# Side-chain edits in a nanobody designed against FliW

The target was the flagellar assembly factor FliW from Mesoaciditogaceae. Its binding site comprised a strand, neighbouring helical residues and adjoining loops.

Target sequence: MIFETKIGSYDIKEESIFKFAEGIPGFENLKRFAVLSRADTEPIKWFVSLEDKNVALPIIDPWLIFKDYSFTLNEEMLKRIENPKRENVLIFCVIDLHRPNVTVNLMAPIVINIEKGIGSQIIVEGTKYTSRHSVKV

Starting nanobody (VHH): QVQLVESGGGLVQAGGSLRLSCGASGTTFSLNDLGWYRQASGKQRELVASITRDGSTEYADSVKGRFTISRDNAKNTVYLQMNSLKPEDTAVYYCKAILILRGIKLEYWGQGTQVTVSS

The two are predicted to dock like this:
Amino acid sequence: MIFETKIGSYDIKEESIFKFAEGIPGFENLKRFAVLSRADTEPIKWFVSLEDKNVALPIIDPWLIFKDYSFTLNEEMLKRIENPKRENVLIFCVIDLHRPNVTVNLMAPIVINIEKGIGSQIIVEGTKYTSRHSVKV
Amino acid sequence: QVQLVESGGGLVQAGGSLRLSCGASGTTFSLNDLGWYRQASGKQRELVASITRDGSTEYADSVKGRFTISRDNAKNTVYLQMNSLKPEDTAVYYCKAILILRGIKLEYWGQGTQVTVSS
Repeated sequence: MIFETKIGSYDIKEESIFKFAEGIPGFENLKRFAVLSRADTEPIKWFVSLEDKNVALPIIDPWLIFKDYSFTLNEEMLKRIENPKRENVLIFCVIDLHRPNVTVNLMAPIVINIEKGIGSQIIVEGTKYTSRHSVKV
Repeated sequence: QVQLVESGGGLVQAGGSLRLSCGASGTTFSLNDLGWYRQASGKQRELVASITRDGSTEYADSVKGRFTISRDNAKNTVYLQMNSLKPEDTAVYYCKAILILRGIKLEYWGQGTQVTVSS
């Protein structure tokens, strides 16, 4: 299916579409997102709204930059995404590419159950992570 | 979907015994740290016993010597043998499985099974 997004028109496959039942913080009314790859921005991916073409967030696998990144997905968080099997859990963090300081929101990972096509952006607690964690490279 | 299911709860007289079982689908217990927790009415959920993937065990002081946690990885099952039961052991008992994925702890919980110990 072809969709207009902030980063262009894409033929978006169903397996790349994820339902966020409560949206994400700051966009609680947007419930359907896609994860898109562009060769010119790899390894950065794009978290795009299918409901508001002005909303697209650059995202990254946080372990590409922060090898020791860790947190707990508790009972409530896992139930919200239907208790995915290990192989069906996908994690991204929003990256802010504004020069001169690139930052990653390690406090609020996006967690996706790829089998059910659902996700949630959660706030991790009891950690040292911030919403604007600096990238040194 | 990962699902944990407890069984073996019920009503028992003080001094009696029960064996709880927890089976799982969607996760392989040999890769998990496992535990039993309980929640009495009006109380917070508390650890009863835990067993690591490599077999190390830990018990709450209130149950030491009376309760035994064990695992059977071939049956994908964890057990809690409860002996010398007391009325204060009355609670809903929950199974917990912990899996680490890339440094992330995934904490799966069962629905719970009621244990009631009458005097």

All structures were predicted, and every outcome reflects a computed assessment of the modelled interface rather than a measurement. Numbering is sequential along each chain, not by an antibody scheme.

In the starting model, the nanobody's third complementarity-determining region (CDR3) ran along target strand Phe71–Leu73, while its N-terminus met target loop Glu82–Lys85. Each round edited the baseline, meaning the best design so far. Target residues are marked as such below, and all others are the nanobody's.

1. Gly103→Ile replaced a CDR3 residue that only grazed target Ser70 and Phe71. The variant ranked far worse than the starting design and was dropped. It had no reliable pose, so any explanation is tentative, but a bulky, branched side chain may not fit a turn that glycine makes easily.

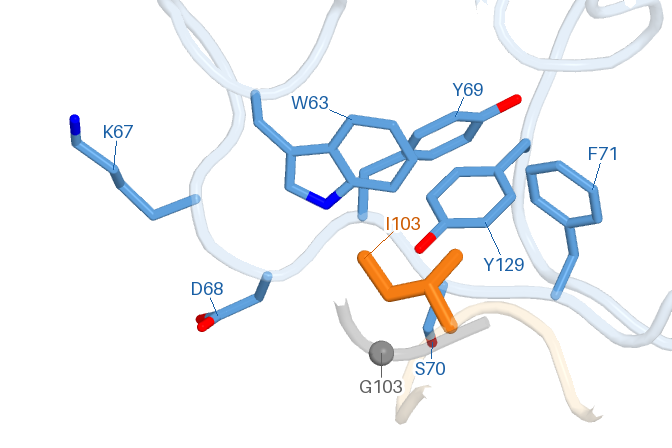
Gly103→Ile overlaid on the earlier pose near target Trp63, Ser70 and Phe71, with the old residue gray, the new one orange and target residues blue. Dashes in these pictures mark polar contacts in a single prediction; the description keeps to bonds found in a majority of the models.

2. Ile104→Thr altered a CDR3 side chain that rested against target Trp63, Phe71, Leu73 and Ile91. The predicted effect was strongly negative, and isoleucine stayed. The model could not place the variant with confidence. Threonine's hydroxyl probably suits this hydrophobic patch poorly, since burying a polar group without a partner is costly.

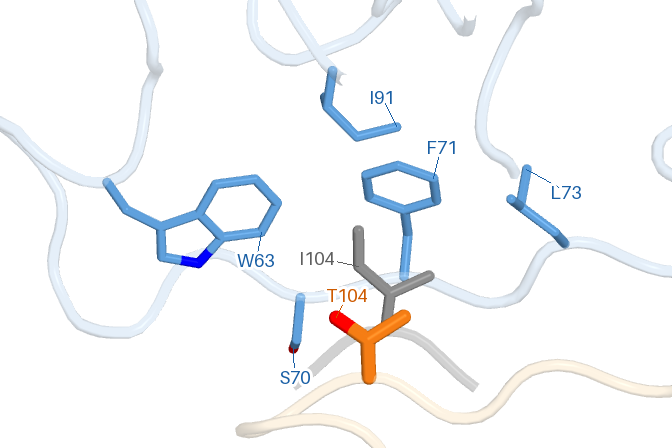
Ile104→Thr overlaid on the earlier pose among target Trp63, Phe71, Leu73 and Ile91.

3. Leu101→Ala/Ile104→Val shortened two CDR3 residues, the first touching target Arg86 and Val89, the second the hydrophobic patch. The pair was predicted to improve binding and became the baseline. Ala101 touched target Arg86 and hydrogen-bonded to it through its backbone, while Val104 kept target Trp63, Phe71 and Leu73. Gly103 gained a backbone hydrogen bond with target Phe71, although Arg102 lost its hold on target Trp63 and Tyr108 left target Asn83. Smaller side chains may have let the loop settle against the strand, but neither edit can be credited alone.

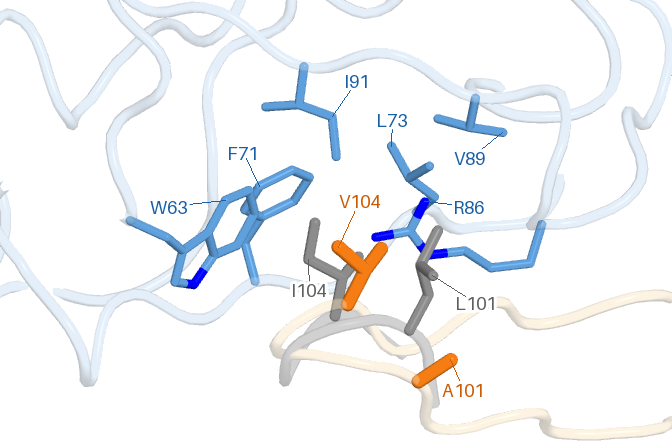
Leu101→Ala/Ile104→Val with target Trp63, Phe71, Leu73, Arg86, Val89 and Ile91.

4. Glu107→Val changed a CDR3 residue that lay against target Thr72 and shared a backbone hydrogen bond with target Leu73. By the model, the variant was much less likely to bind, and it was set aside. Valine preserved the backbone bond but lost the packing, suggesting that glutamate's reach or charge mattered in this pose.

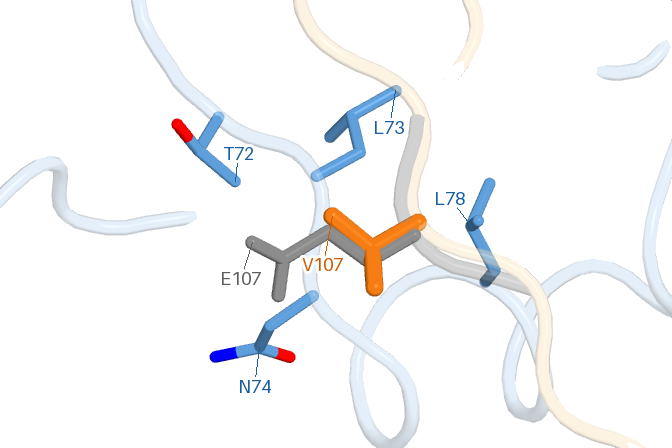
Glu107→Val beside target Thr72, Leu73, Asn74 and Leu78.

5. Gly103→Asp added a charge where the backbone was now bonded to target Phe71. It ranked far worse, leaving the baseline unchanged. Aspartate kept that bond, touched target Trp63 and formed a salt bridge with target Arg86, so the contacts did not explain the result. The loop may need glycine's conformational freedom.

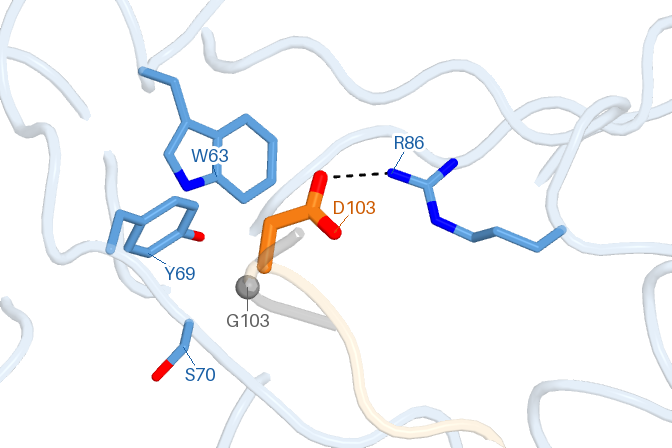
Gly103→Asp near target Trp63, Tyr69, Ser70 and Arg86.

6. Arg102→Glu/Gly103→Leu replaced a CDR3 arginine in marginal contact with target Trp63 and Arg86, together with the glycine bonded to target Phe71. The pair was predicted to impair binding severely and was discarded. Glu102 formed a salt bridge with target Arg86, and Leu103 kept the backbone bond while meeting target Trp63 and Ser70. Gln1 lost contact with target Glu82. Removing glycine would fit the earlier results as a cause, but the charge reversal was not tested separately.

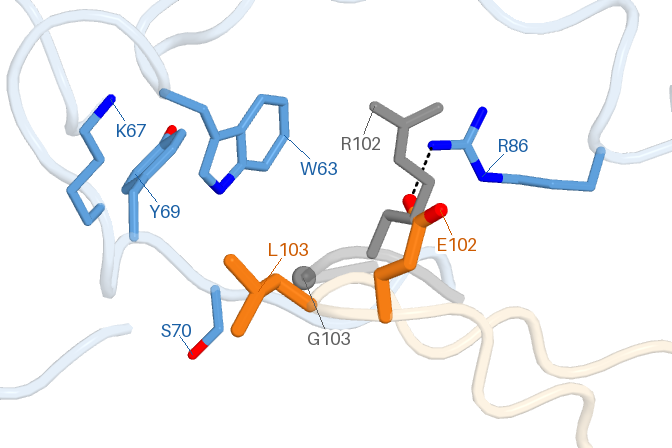
Arg102→Glu/Gly103→Leu with target Trp63, Ser70 and Arg86.

7. Val104→Thr exchanged a methyl group for a hydroxyl in the side chain facing target Trp63, Phe71 and Leu73. The predicted effect was strongly negative, so valine remained. No dependable pose emerged. Because the two residues are nearly the same shape, this comparison points to polarity rather than size as the likely problem.

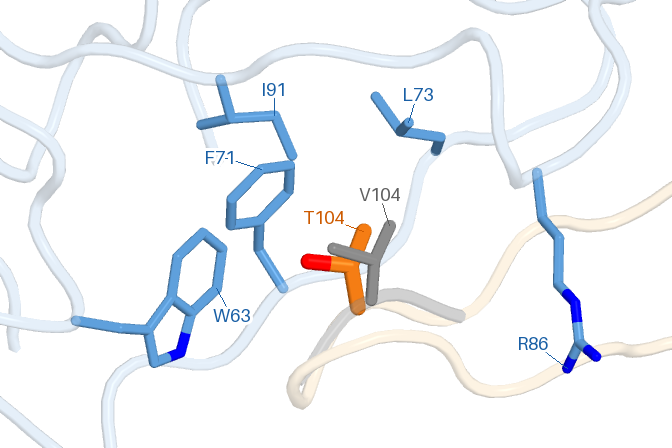
Val104→Thr among target Trp63, Phe71, Leu73, Arg86 and Ile91.

8. Glu107→Asp shortened the side chain lying on target Thr72 without changing its charge. The design ranked far worse and was not retained. Like valine, aspartate held the backbone bond to target Leu73 but lost the packing. Negative charge alone thus appeared insufficient, and glutamate's length probably mattered.

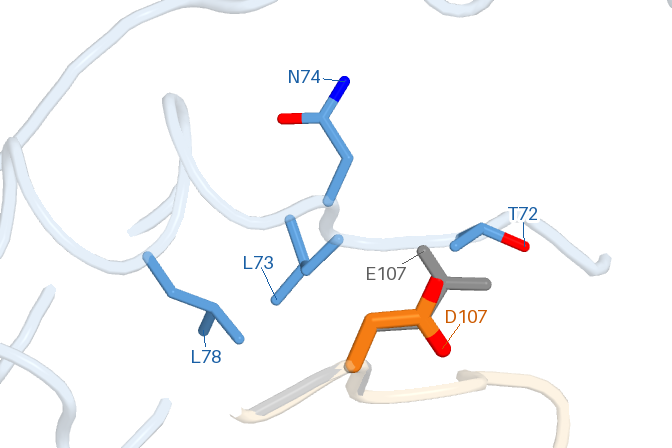
Glu107→Asp beside target Thr72, Leu73, Asn74 and Leu78.

9. Tyr108→Phe removed the hydroxyl from a CDR3 residue that leaned on target Leu78 and hydrogen-bonded to the backbone of target Pro84. The model rated this variant much less likely to bind, and tyrosine was kept. The ring still met target Leu78, but the hydrogen bond disappeared and Leu106 lost contact with target Leu73. In this setting, the hydroxyl probably helped to position the end of CDR3.

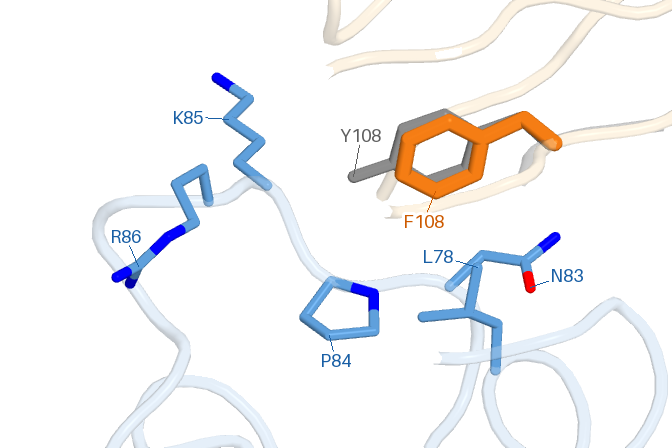
Tyr108→Phe with target Leu78 and loop Asn83–Arg86.

10. Lys105→Arg/Glu107→Val changed two CDR3 residues that touched target Thr72 and paired with the target strand's backbone. The predicted effect was roughly neutral, and the baseline stood. The nanobody, however, took a different pose, with the backbone of Arg105 bonded to target Lys45 and Val107 making no persistent contact. The result therefore did not show that valine was tolerated in the original arrangement.

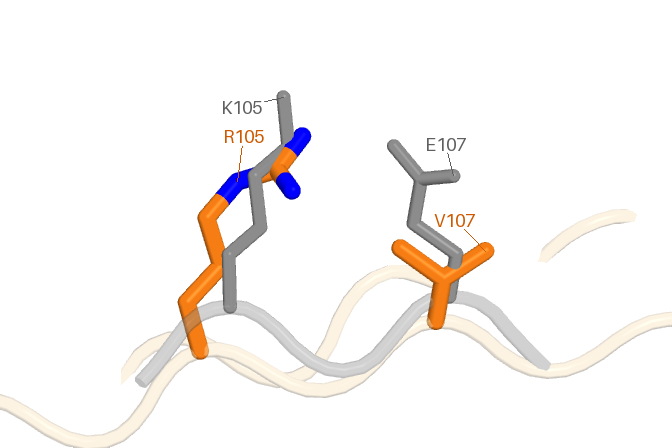
Lys105→Arg/Glu107→Val with the old binder overlaid on the new pose and no target residue close enough to draw.

11. Thr28→Ser removed a methyl group from a CDR1 residue that had no lasting contact with the target. The variant ranked better and became the baseline. Serine made no lasting contact either, though the backbone of Gln1 gained a hydrogen bond to target Glu115. An indirect effect on the N-terminus is possible, but local contacts offered no explanation.

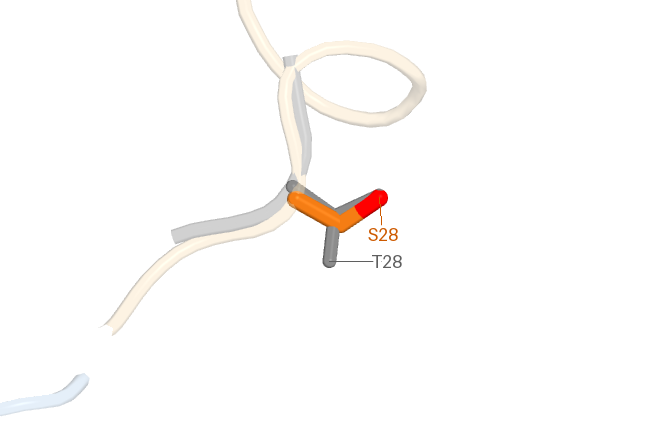
Thr28→Ser, with no target residue near enough to be shown.

12. Leu106→Met/Tyr108→Phe altered a CDR3 leucine touching target Leu73 and Leu78, along with the tyrosine spanning target Leu78 and Pro84. The pair ranked about level with the baseline and was not adopted. Met106 kept leucine's contacts and also reached target Arg86. Phe108 lacked the hydrogen bond but touched target Leu78 and Asn83, while Gln1 lost its bond to target Glu115. Extra packing may have offset the missing hydroxyl, although methionine was never tested alone and Ser28 had been absent in round 9.

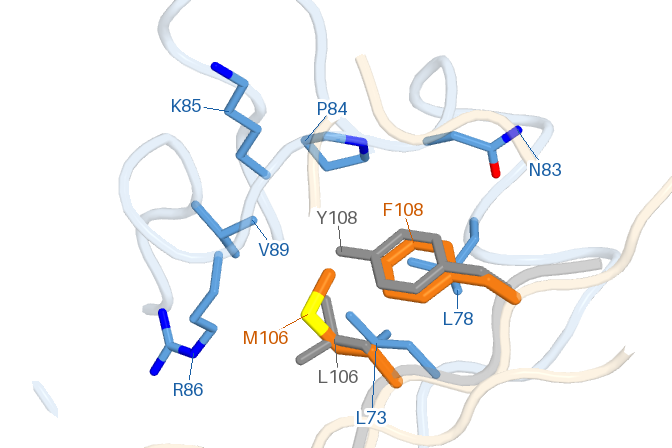
Leu106→Met/Tyr108→Phe with target Leu73, Leu78, Asn83, Pro84 and Arg86.

13. Tyr108→Asn put a short amide in place of the side chain linking target Leu78 and Pro84. It was predicted to impair binding greatly and was dropped. Asparagine hydrogen-bonded to target Asn83 but kept neither original contact. Gln1 also lost its bond to target Glu115, and Val2 its packing against target Lys85. A new polar contact apparently could not replace the ring.

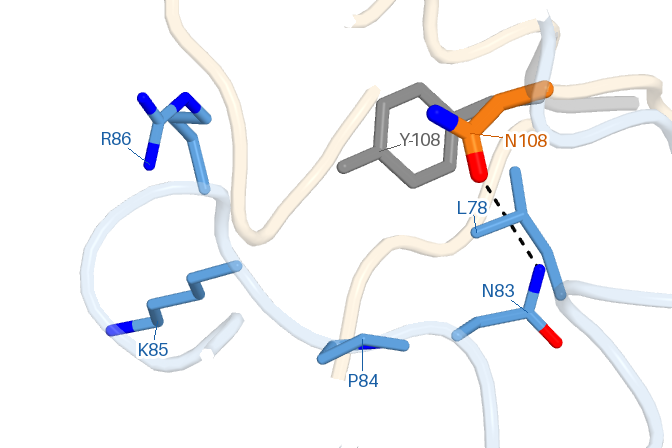
Tyr108→Asn near target Leu78 and loop Asn83–Arg86.

14. Tyr108→Gly removed the whole side chain that reached target Leu78 and Pro84. The variant ranked far worse, and the baseline was unchanged. Its position on the target was uncertain. Loss of the ring and hydroxyl, perhaps with added backbone flexibility, was the likely cause.

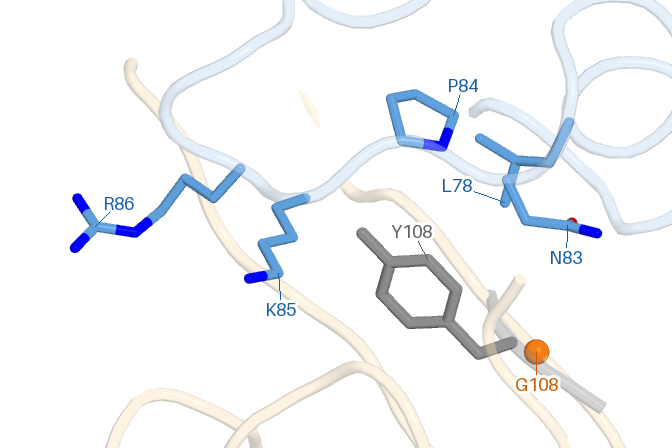
Tyr108→Gly beside target Leu78 and loop Asn83–Arg86.

15. Ala101→Glu placed an acid where alanine, in this baseline, simply rested against target Arg86. By the model, the design was more likely to bind, and it became the baseline. Glu101 kept the packing, and the backbones of both Glu101 and Arg102 hydrogen-bonded to target Arg86, which Val104 now touched too. Val2 gained a hydrogen bond from its backbone to target Asn83, while Leu106 lost target Leu73. The negative charge may have helped to orient the target arginine against CDR3, although no salt bridge was seen.

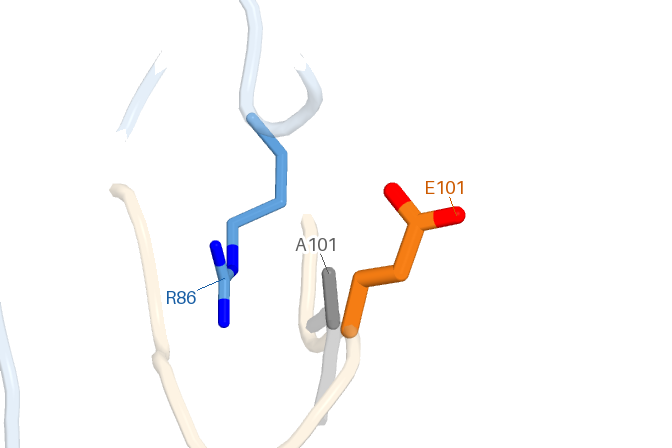
Ala101→Glu beside target Arg86.

16. Tyr108→Ser substituted a small hydroxyl-bearing residue for the tyrosine contacting target Leu78 and Pro84. The predicted effect was strongly negative, and tyrosine stayed. The model found no trustworthy pose. Serine probably cannot carry its hydroxyl far enough, and it offers no ring for packing.

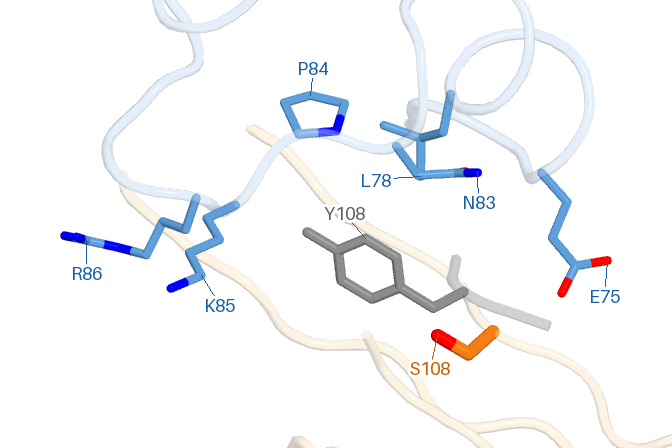
Tyr108→Ser with target Glu75, Leu78 and loop Asn83–Arg86.

The best design carried Thr28→Ser/Leu101→Glu/Ile104→Val, accumulated in rounds 3, 11 and 15. It ranked far better than the start, and its interface was predicted with confidence.

Final sequence: QVQLVESGGGLVQAGGSLRLSCGASGTSFSLNDLGWYRQASGKQRELVASITRDGSTEYADSVKGRFTISRDNAKNTVYLQMNSLKPEDTAVYYCKAILIERGVKLEYWGQGTQVTVSS

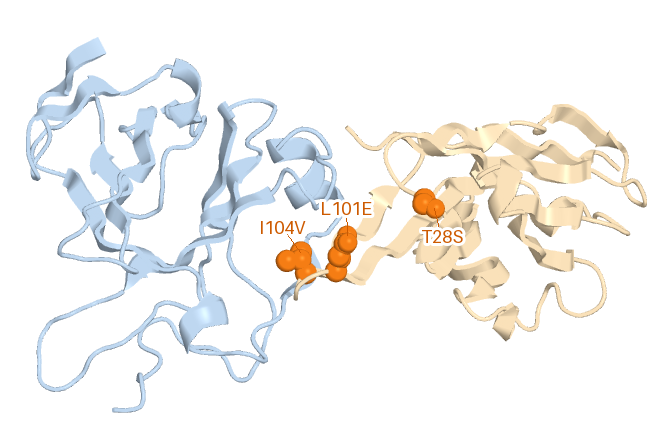
The final complex, with the target pale blue, the nanobody pale orange and side chains differing from the start as orange spheres.

Overall, the predictions favored a CDR3 that paired with target strand Phe71–Leu73 through the backbones of Gly103, Lys105 and Glu107. Along it, they favored glycine at 103, a nonpolar side chain such as valine at 104, and glutamate's length at 107. Position 108 did best with an aromatic ring against target Leu78, preferably tyrosine, as phenylalanine held level only in a design carrying Met106 and Ser28. Glutamate was preferred at 101, beside target Arg86, and serine at 28, for unclear reasons. The unedited framework completed the interface, with Gln1 and Val2 near target Asn83, and Arg45 and Trp109 at target Glu75. For this pose, the predictions argued against adding a side chain at 103, a hydroxyl at 104, a shorter residue at 107 or a non-aromatic one at 108, even where the replacement made new contacts.